# Mutating a minibinder against RecO

The starting design, an 88-residue minibinder, rests its first and fourth helices and a loop against the DNA repair protein RecO from unclassified Candidatus Peregrinibacteria. Nothing here is assayed: every structure and effect on binding is a model's prediction.

Target: MRNATVNCIILGHKNFGESDKLIFLYSEKTGKIKAIAKGSRKINSKFTGHLETLNFCTVELYFGPRNIIITEIISATSHFKHHENLEKLTAVLEVAKITNQLLFETQTVENLLSLIKKTIQSINATDKPNLISTSYTIKLLDLNGLMPDLKETQTSLPEKYKKFFHFLQTRPYKEIARIKIEPQENHYIQTTVENILQL

Starting binder: MKKKKNITLKEFIKKELLRILRRYMYGGGFDNEEEYMEEYDKFRKEHNEPKYSEELKEFKKIMLDFLKNGNVDLREMEKLVKDVEKRD

Backbone model:
Amino acid sequence: MRNATVNCIILGHKNFGESDKLIFLYSEKTGKIKAIAKGSRKINSKFTGHLETLNFCTVELYFGPRNIIITEIISATSHFKHHENLEKLTAVLEVAKITNQLLFETQTVENLLSLIKKTIQSINATDKPNLISTSYTIKLLDLNGLMPDLKETQTSLPEKYKKFFHFLQTRPYKEIARIKIEPQENHYIQTTVENILQL
Amino acid sequence: MKKKKNITLKEFIKKELLRILRRYMYGGGFDNEEEYMEEYDKFRKEHNEPKYSEELKEFKKIMLDFLKNGNVDLREMEKLVKDVEKRD
């Protein structure tokens, strides 16, 4: 029997054939994997409402010869609260997207589930959700060893922005949510992050 | 049967983005571009027909690219909205 129970976060999903979904999930036990939720698109599916993006789930997995299958959902919890707020919704979806993009298949990052939960909770509470999702991206890049050395790679980067990036990388979200940032500064930070991500 | 509402271009873009993002988050997305276009046309008819035809063409392109690629980048939309606001 190739079964395991895991605590995971749903990073995304897409339709798979006529009645199934392909689920992208991350767990401390398996890392990032793809799993099939068979029959999940049927009206009376047991998966209805449970495998939504950014849900924290406890699931049973079957590791088949070709595919990993979600066989049961033990629990599912959503921590994001502001579904009518475009800026907050965009920020939490960016967290899911960046997590899926930056992790290699089966890669694990210590305490990543806890970090994502704190990120979602901070986005719920802040008037600056974009800044929180940007900080998450920088923190994950650093944890993965993908954050470039700004001294060498960005030698023309003004010292002020080197300090901003270091702050976003190292400080708790409570402190980050309190800084005042001008639109030009925000644009510069976003452009720099986008250039890093194209790696 | 259905009442038209007068909404600004910014309000229309915001409502459409919320609709698509919520479908991405809670549903499986759209099966194809034709399904999306049918829902988009229905939504547009239920809201005031905007006079910003060129801006809406650009908005459609951005939304179709978003649906194809799953991209959650709002910077192009923000530029489009700012350009409309400057005009008005």

Residues belong to the binder unless marked as the target's. In helix 1, Leu17, Leu18 and Leu21 cover target Leu86, Leu89 and Leu93, while Met25 bonds backbone to backbone with target Thr53. From helix 4, Arg75 forms a salt bridge with target Glu194.

## p.Leu21His, p.Gly28Ser and p.Arg75His

Leu21 contacts target Leu89 and Leu93, loop residue Gly28 grazes target His13, Lys14 and Asn15, and Arg75 pairs with target Glu194. Is it true that this variant and the start bind about equally?

No, predicted binding is worse. No reliable pose emerges, though polar histidine probably suits the leucine patch poorly.

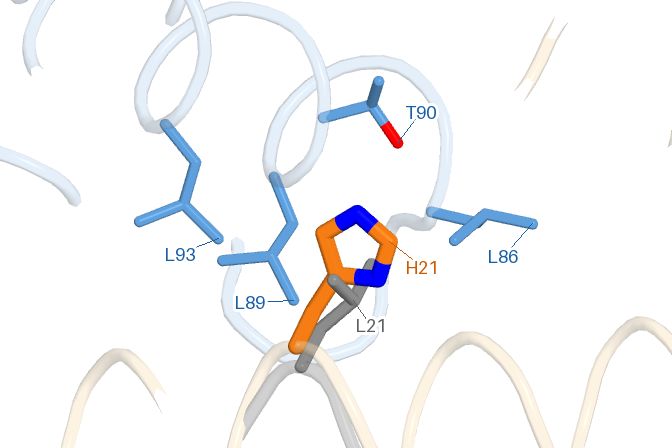
p.Leu21His (old side chain gray, new orange) beside target Leu86, Leu89, Thr90 and Leu93 (blue). Here and below, any dashes link polar atoms that lie close in one sampled model; the description keeps to bonds found in a majority of the models.

## p.Leu21Ile, p.Leu74Val and p.Arg75His

Leu21 and Arg75 change again, alongside Leu74, which rests on target Thr90. What is the impact on binding strength?

Predicted strength decreases, and the binder's placement is uncertain. Isoleucine and valine branch near the backbone and may fit these helices less well.

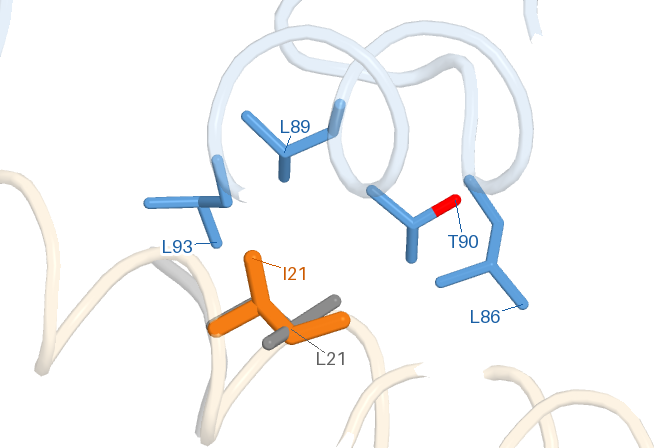
p.Leu21Ile beside target Leu86, Leu89, Thr90 and Leu93.

## p.Leu21Lys, p.Leu74Met and p.Arg75Lys

With lysine, methionine and lysine at those same contact positions, how does the binder compare with the start?

It is predicted to bind worse, with no dependable pose. Burying a charge among the target's leucines is a plausible cause.

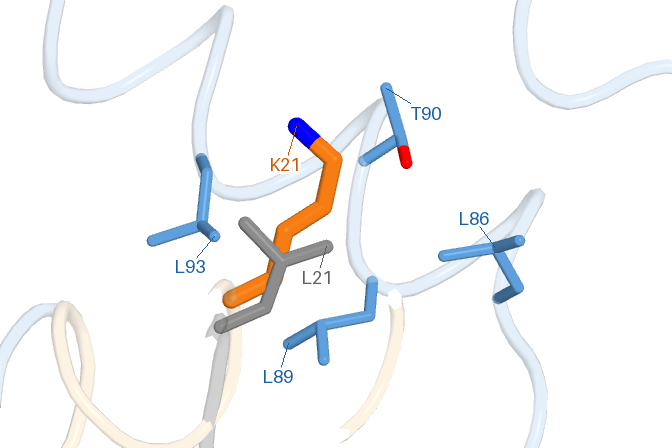
p.Leu21Lys beside target Leu86, Leu89, Thr90 and Leu93.

## p.Tyr24His, p.Leu74Pro and p.Arg75Asp

Tyr24, in helix 1, skims target His13 and Thr53, while Leu74 and Arg75 meet target Thr90 and Glu194. How do these mutations look?

Poor: modelled binding deteriorates, and the pose is unresolved. Proline may disrupt helix 4, and aspartate may repel target Glu194.

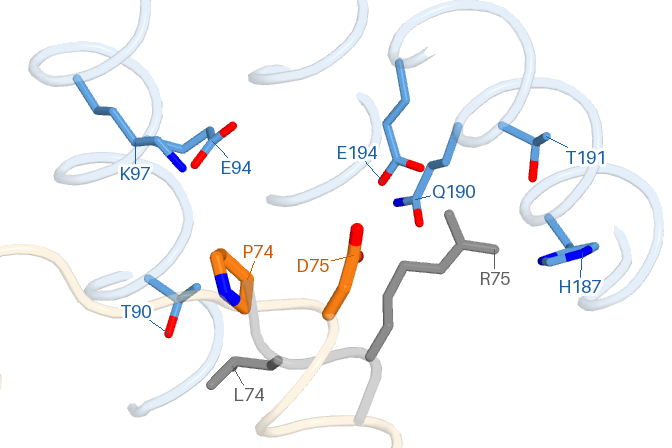
p.Arg75Asp and p.Leu74Pro with target Thr90, Glu94 and Glu194.

## p.Gly29Asp

Loop residue Gly29 lightly touches target Asn15. Aspartate here leaves binding about equal: true or false?

False; predicted binding is far better, making this the best design so far. Asp29 only brushes target Asn15 and Arg41. Leu74 gains contact with target Leu93 and Glu94, while Asp31 loses its hydrogen bond to target Asn15. Attraction to the arginine may help, but these contacts hardly explain so large a gain.

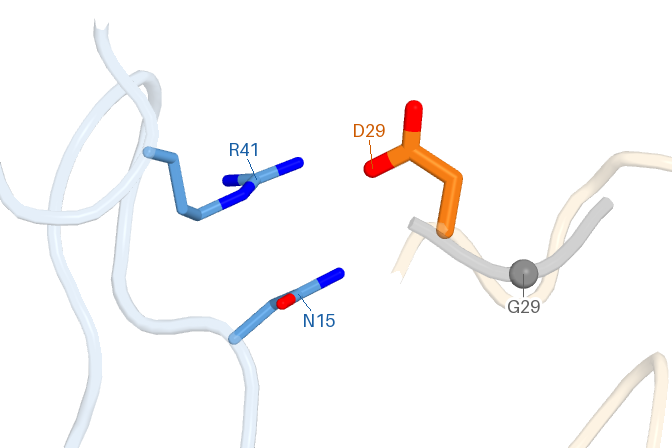
p.Gly29Asp near target Asn15 and Arg41, with the old binder overlaid on the new pose.

## p.Arg22Leu, p.Phe59Leu and p.Glu78Arg

Arg22, in helix 1, bonds to the backbone of target His83 and pairs with target Glu84. Phe59, in helix 3, has no steady partner, and Glu78, in helix 4, touches target Thr90. What happens to binding strength?

It is predicted to increase, and all three mutations carry forward. Leu22 lies against target His83 and Leu89. Arg78 keeps target Thr90, adding a salt bridge to target Glu94 and a hydrogen bond to target Asn130. Matching that acid likely helps, though no mutation is tested alone.

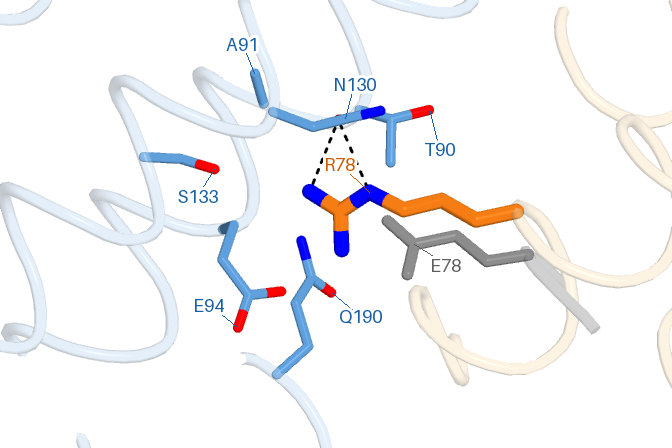
p.Glu78Arg with target Thr90, Glu94 and Asn130.

## p.Leu21Ile, p.Tyr24Val and p.Tyr26Leu

In helix 1, Leu21 now spans target Leu89, Thr90 and Leu93, Tyr24 meets target Leu93, and Tyr26 contacts target Glu52 and His83. How does this variant compare with the best design so far?

It is predicted to bind far worse. Val24 keeps its contact, but Ile21 retains only target Leu89 and Leu26 only target Glu52. Met25, Leu74 and Arg78 also lose contacts, suggesting a looser interface.

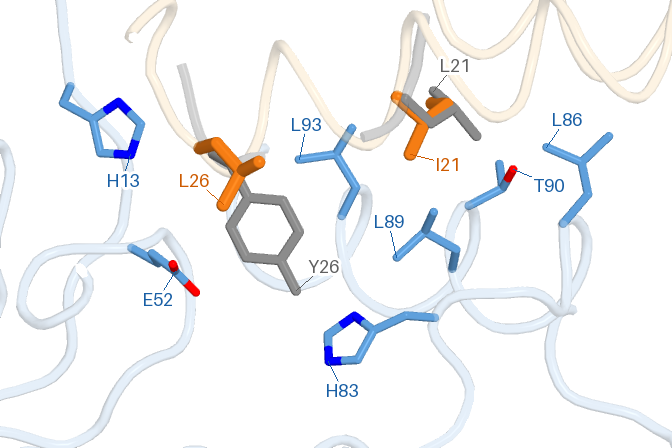
p.Leu21Ile and p.Tyr26Leu with target Glu52, His83, Leu89 and Leu93.

## p.Leu74Tyr, p.Arg75Lys and p.Arg78Ile

Leu74 sits against target Thr90, Leu93 and Glu94, while Arg75 and Arg78 pair with target Glu194 and Glu94. How does this altered helix look?

Very poor: computed binding falls sharply. Tyr74 and Lys75 keep those partners, but Ile78 shifts to target Leu86 and Glu87, and Val72 loses its backbone bond to target Lys97. Losing Arg78's polar contacts or accommodating tyrosine could be responsible.

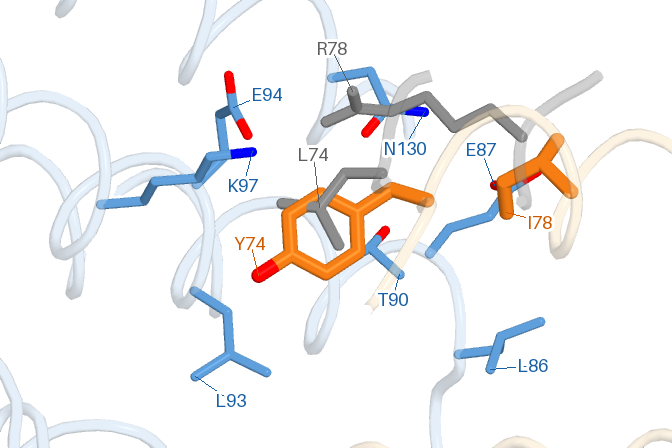
p.Leu74Tyr and p.Arg78Ile with target Leu86, Thr90, Glu94 and Asn130.

## p.Leu17Ala, p.Leu21Ser and p.Arg75Glu

Leu17 and Leu21 cover the target's leucine patch, and Arg75 pairs with target Glu194. Is it true that this variant roughly equals the best design so far?

No, predicted binding is far worse. Ala17 still touches target Leu86, Ser21 reaches only target Leu89, and Glu75 sits near target Glu194. Reduced hydrophobic burial and charge repulsion probably combine.

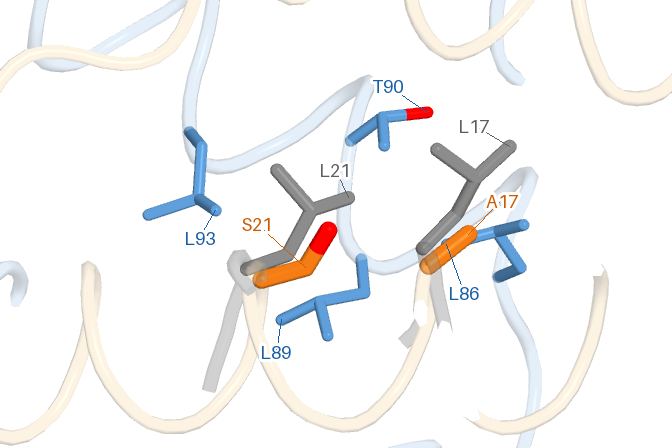
p.Leu21Ser and p.Leu17Ala with target Leu86, Leu89 and Leu93.

## p.Leu17Phe, p.Leu18Trp and p.Val72Gln

Both leucines contact target Leu86, Leu18 also meets target Glu84, and loop residue Val72 bonds through its backbone to target Lys97. How is binding strength affected?

Predicted strength drops steeply. No trustworthy pose shows why, but the aromatic rings may be too bulky.

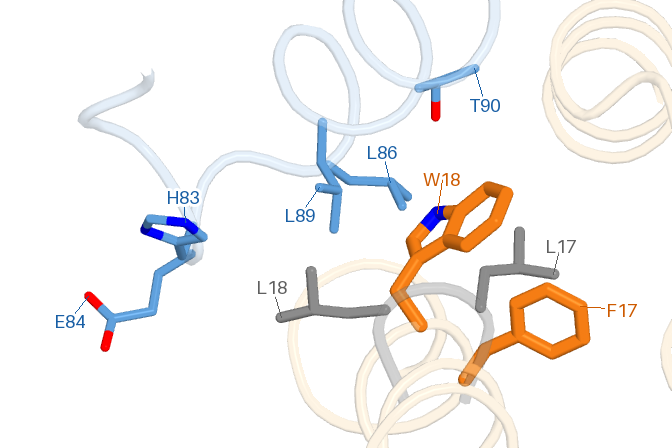
p.Leu18Trp and p.Leu17Phe overlaid on the earlier pose, near target Glu84 and Leu86.

## p.Lys82Glu

Lys82, in helix 4, makes no lasting target contact. Following this charge reversal, how does the binder compare?

It is expected to bind comparably, and the mutation is not kept. Glu82 merely grazes target His187, so its charge probably matters little.

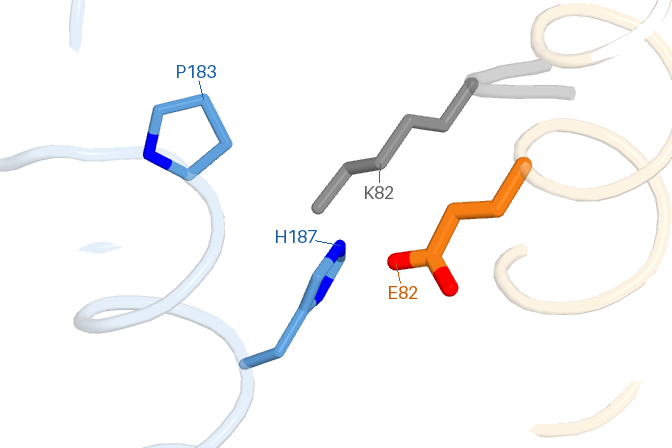
p.Lys82Glu near target Pro183 and His187.

## p.Leu21Phe, p.Tyr26Trp and p.Leu74Ile

Leu21 and Leu74 share target Thr90 and Leu93, and Tyr26 hydrogen-bonds to target His83. How do these replacements look?

Very poor, with much weaker modelled binding. Phe21 adds target Leu86, Trp26 trades target His83 for hydrogen bonds to target Lys21 and Glu52, and Ile74 trades target Thr90 for target Lys97. The contacts alone do not explain the drop.

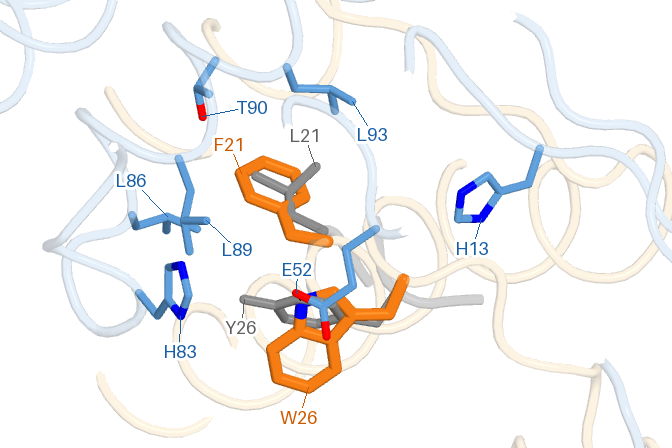
p.Leu21Phe and p.Tyr26Trp with target Glu52, His83, Leu86 and Leu93.

## p.Gly70Asn

Gly70 lies in a loop without steady target contact. Asparagine here leaves binding about equal: true or false?

False; predicted binding is far worse, with no settled pose. The loop may need a backbone shape that glycine adopts more easily.

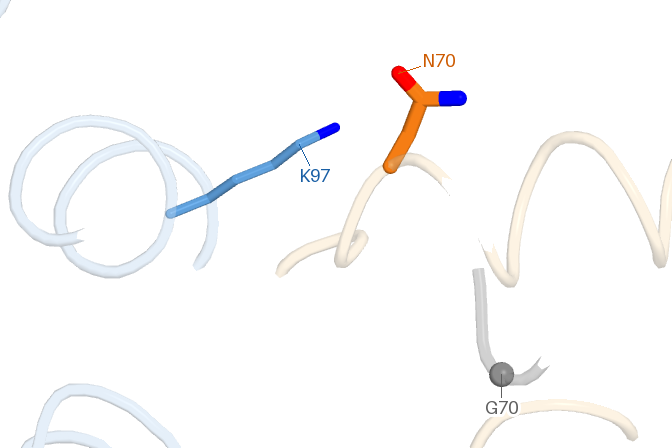
p.Gly70Asn overlaid on the earlier pose, near target Lys97.

## p.Val72Trp

Val72's backbone hydrogen-bonds to target Lys97. What does tryptophan do to binding strength?

Computed strength decreases greatly. Trp72 keeps the bond and leans on that lysine, but Met25 loses packing against target Leu54, as does Tyr26 against target His83. The large ring may shift the whole binder.

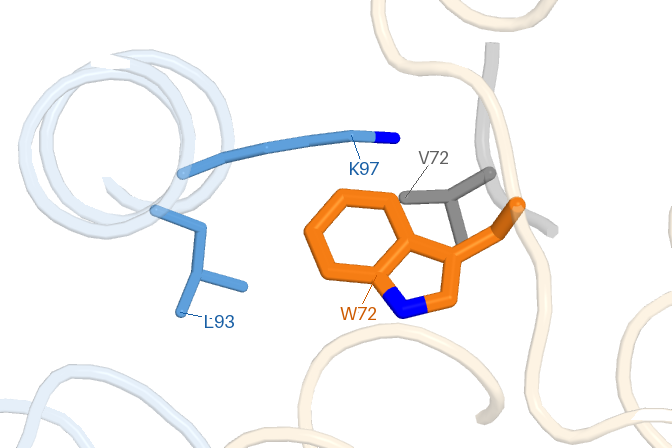
p.Val72Trp with target Leu93 and Lys97.

## p.Leu17Val, p.Met25Leu and p.Arg78Gly

Leu17 touches target Leu86, Met25 nestles among target Leu54, Leu89 and Leu93, and Arg78 engages target Glu94 and Asn130. How does this variant compare with the best design so far?

It is predicted to bind worse. Val17 scarcely reaches its partner, Leu25 holds target Thr53 and Leu93 but loses the other leucines, and Gly78 makes no steady contact. Shorter side chains plausibly leave gaps.

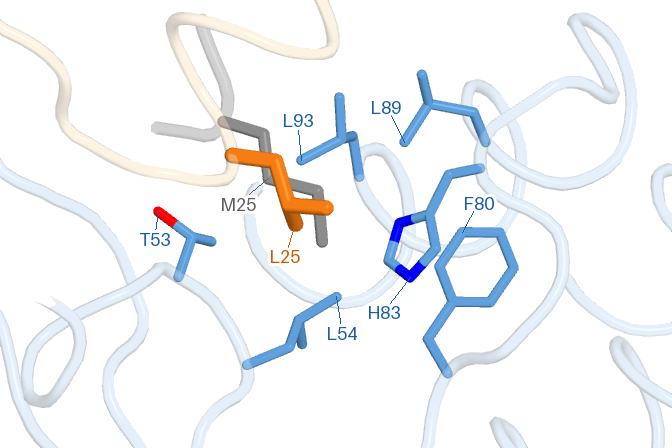
p.Met25Leu with target Thr53, Leu54, Leu89 and Leu93.

## p.Tyr26Arg, p.Asn71Asp and p.Asp88Ser

Tyr26 contacts target Glu52 and His83, while loop residues Asn71 and Asp88 lack stable partners. How do these mutations look?

Promising: predicted binding improves, and all three are kept. Arg26 rests on target Glu52 alone, Asp71 forms a salt bridge with target Lys97, and Ser88 stays unengaged. Better charge matching is a likely reason, though the contributions cannot be separated.

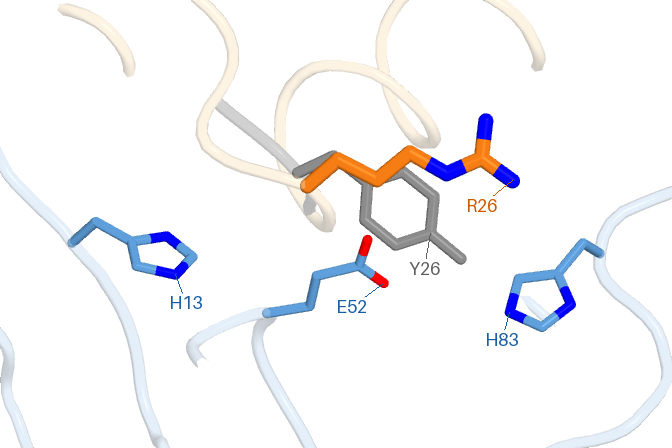
p.Tyr26Arg with target His13, Glu52 and His83.

## p.Arg75Lys

Arg75 lies against target Glu194 in a salt bridge. Is it true that lysine serves about equally well?

Yes, predicted binding is about the same, and arginine stays. Lys75 preserves the packing and the bridge, suggesting that positive charge is what counts.

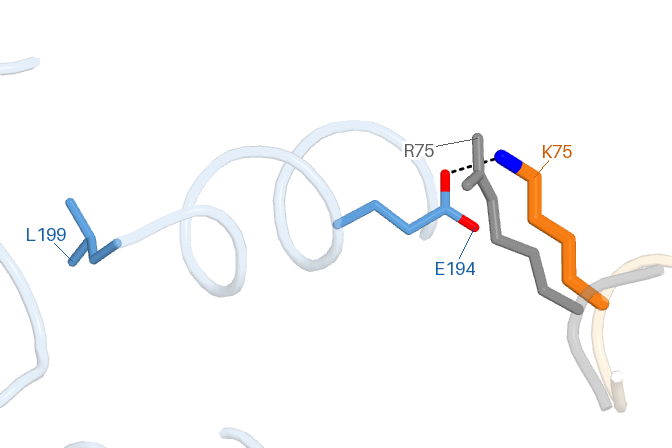
p.Arg75Lys with target Glu194 and Leu199.

## What this target wants

The best design overall carries p.Arg22Leu, p.Tyr26Arg, p.Gly29Asp, p.Phe59Leu, p.Asn71Asp, p.Glu78Arg and p.Asp88Ser, and is predicted to bind far better than the start.

Final binder: MKKKKNITLKEFIKKELLRILLRYMRGGDFDNEEEYMEEYDKFRKEHNEPKYSEELKELKKIMLDFLKNGDVDLREMRKLVKDVEKRS

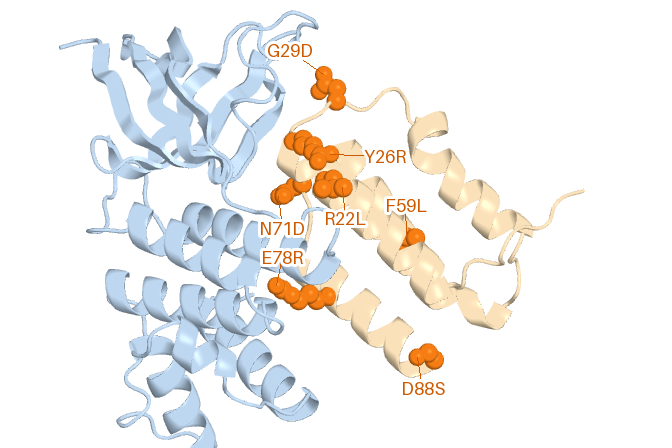
The final complex, with the target pale blue, the binder pale orange and mutated side chains as orange spheres.

The predictions favor a hydrophobic core of leucines at 17, 18, 21, 22 and 74 over target Leu86, Leu89 and Leu93, with Met25 reaching target Leu54.

Around it they favor complementary charges. Asp29, the only mutation to improve predicted binding by itself, ends up bonding to target Asn15 and Arg41. Asp71 faces target Lys97, Arg26 target Glu52, Arg78 target Glu94, and arginine or lysine at 75 target Glu194.

They disfavor asparagine at 70 and tryptophan at 72. Less certainly, since these mutations come in groups, they argue against replacing Leu21, shrinking or enlarging the other core residues, placing an acid at 75 or removing Arg78's charge.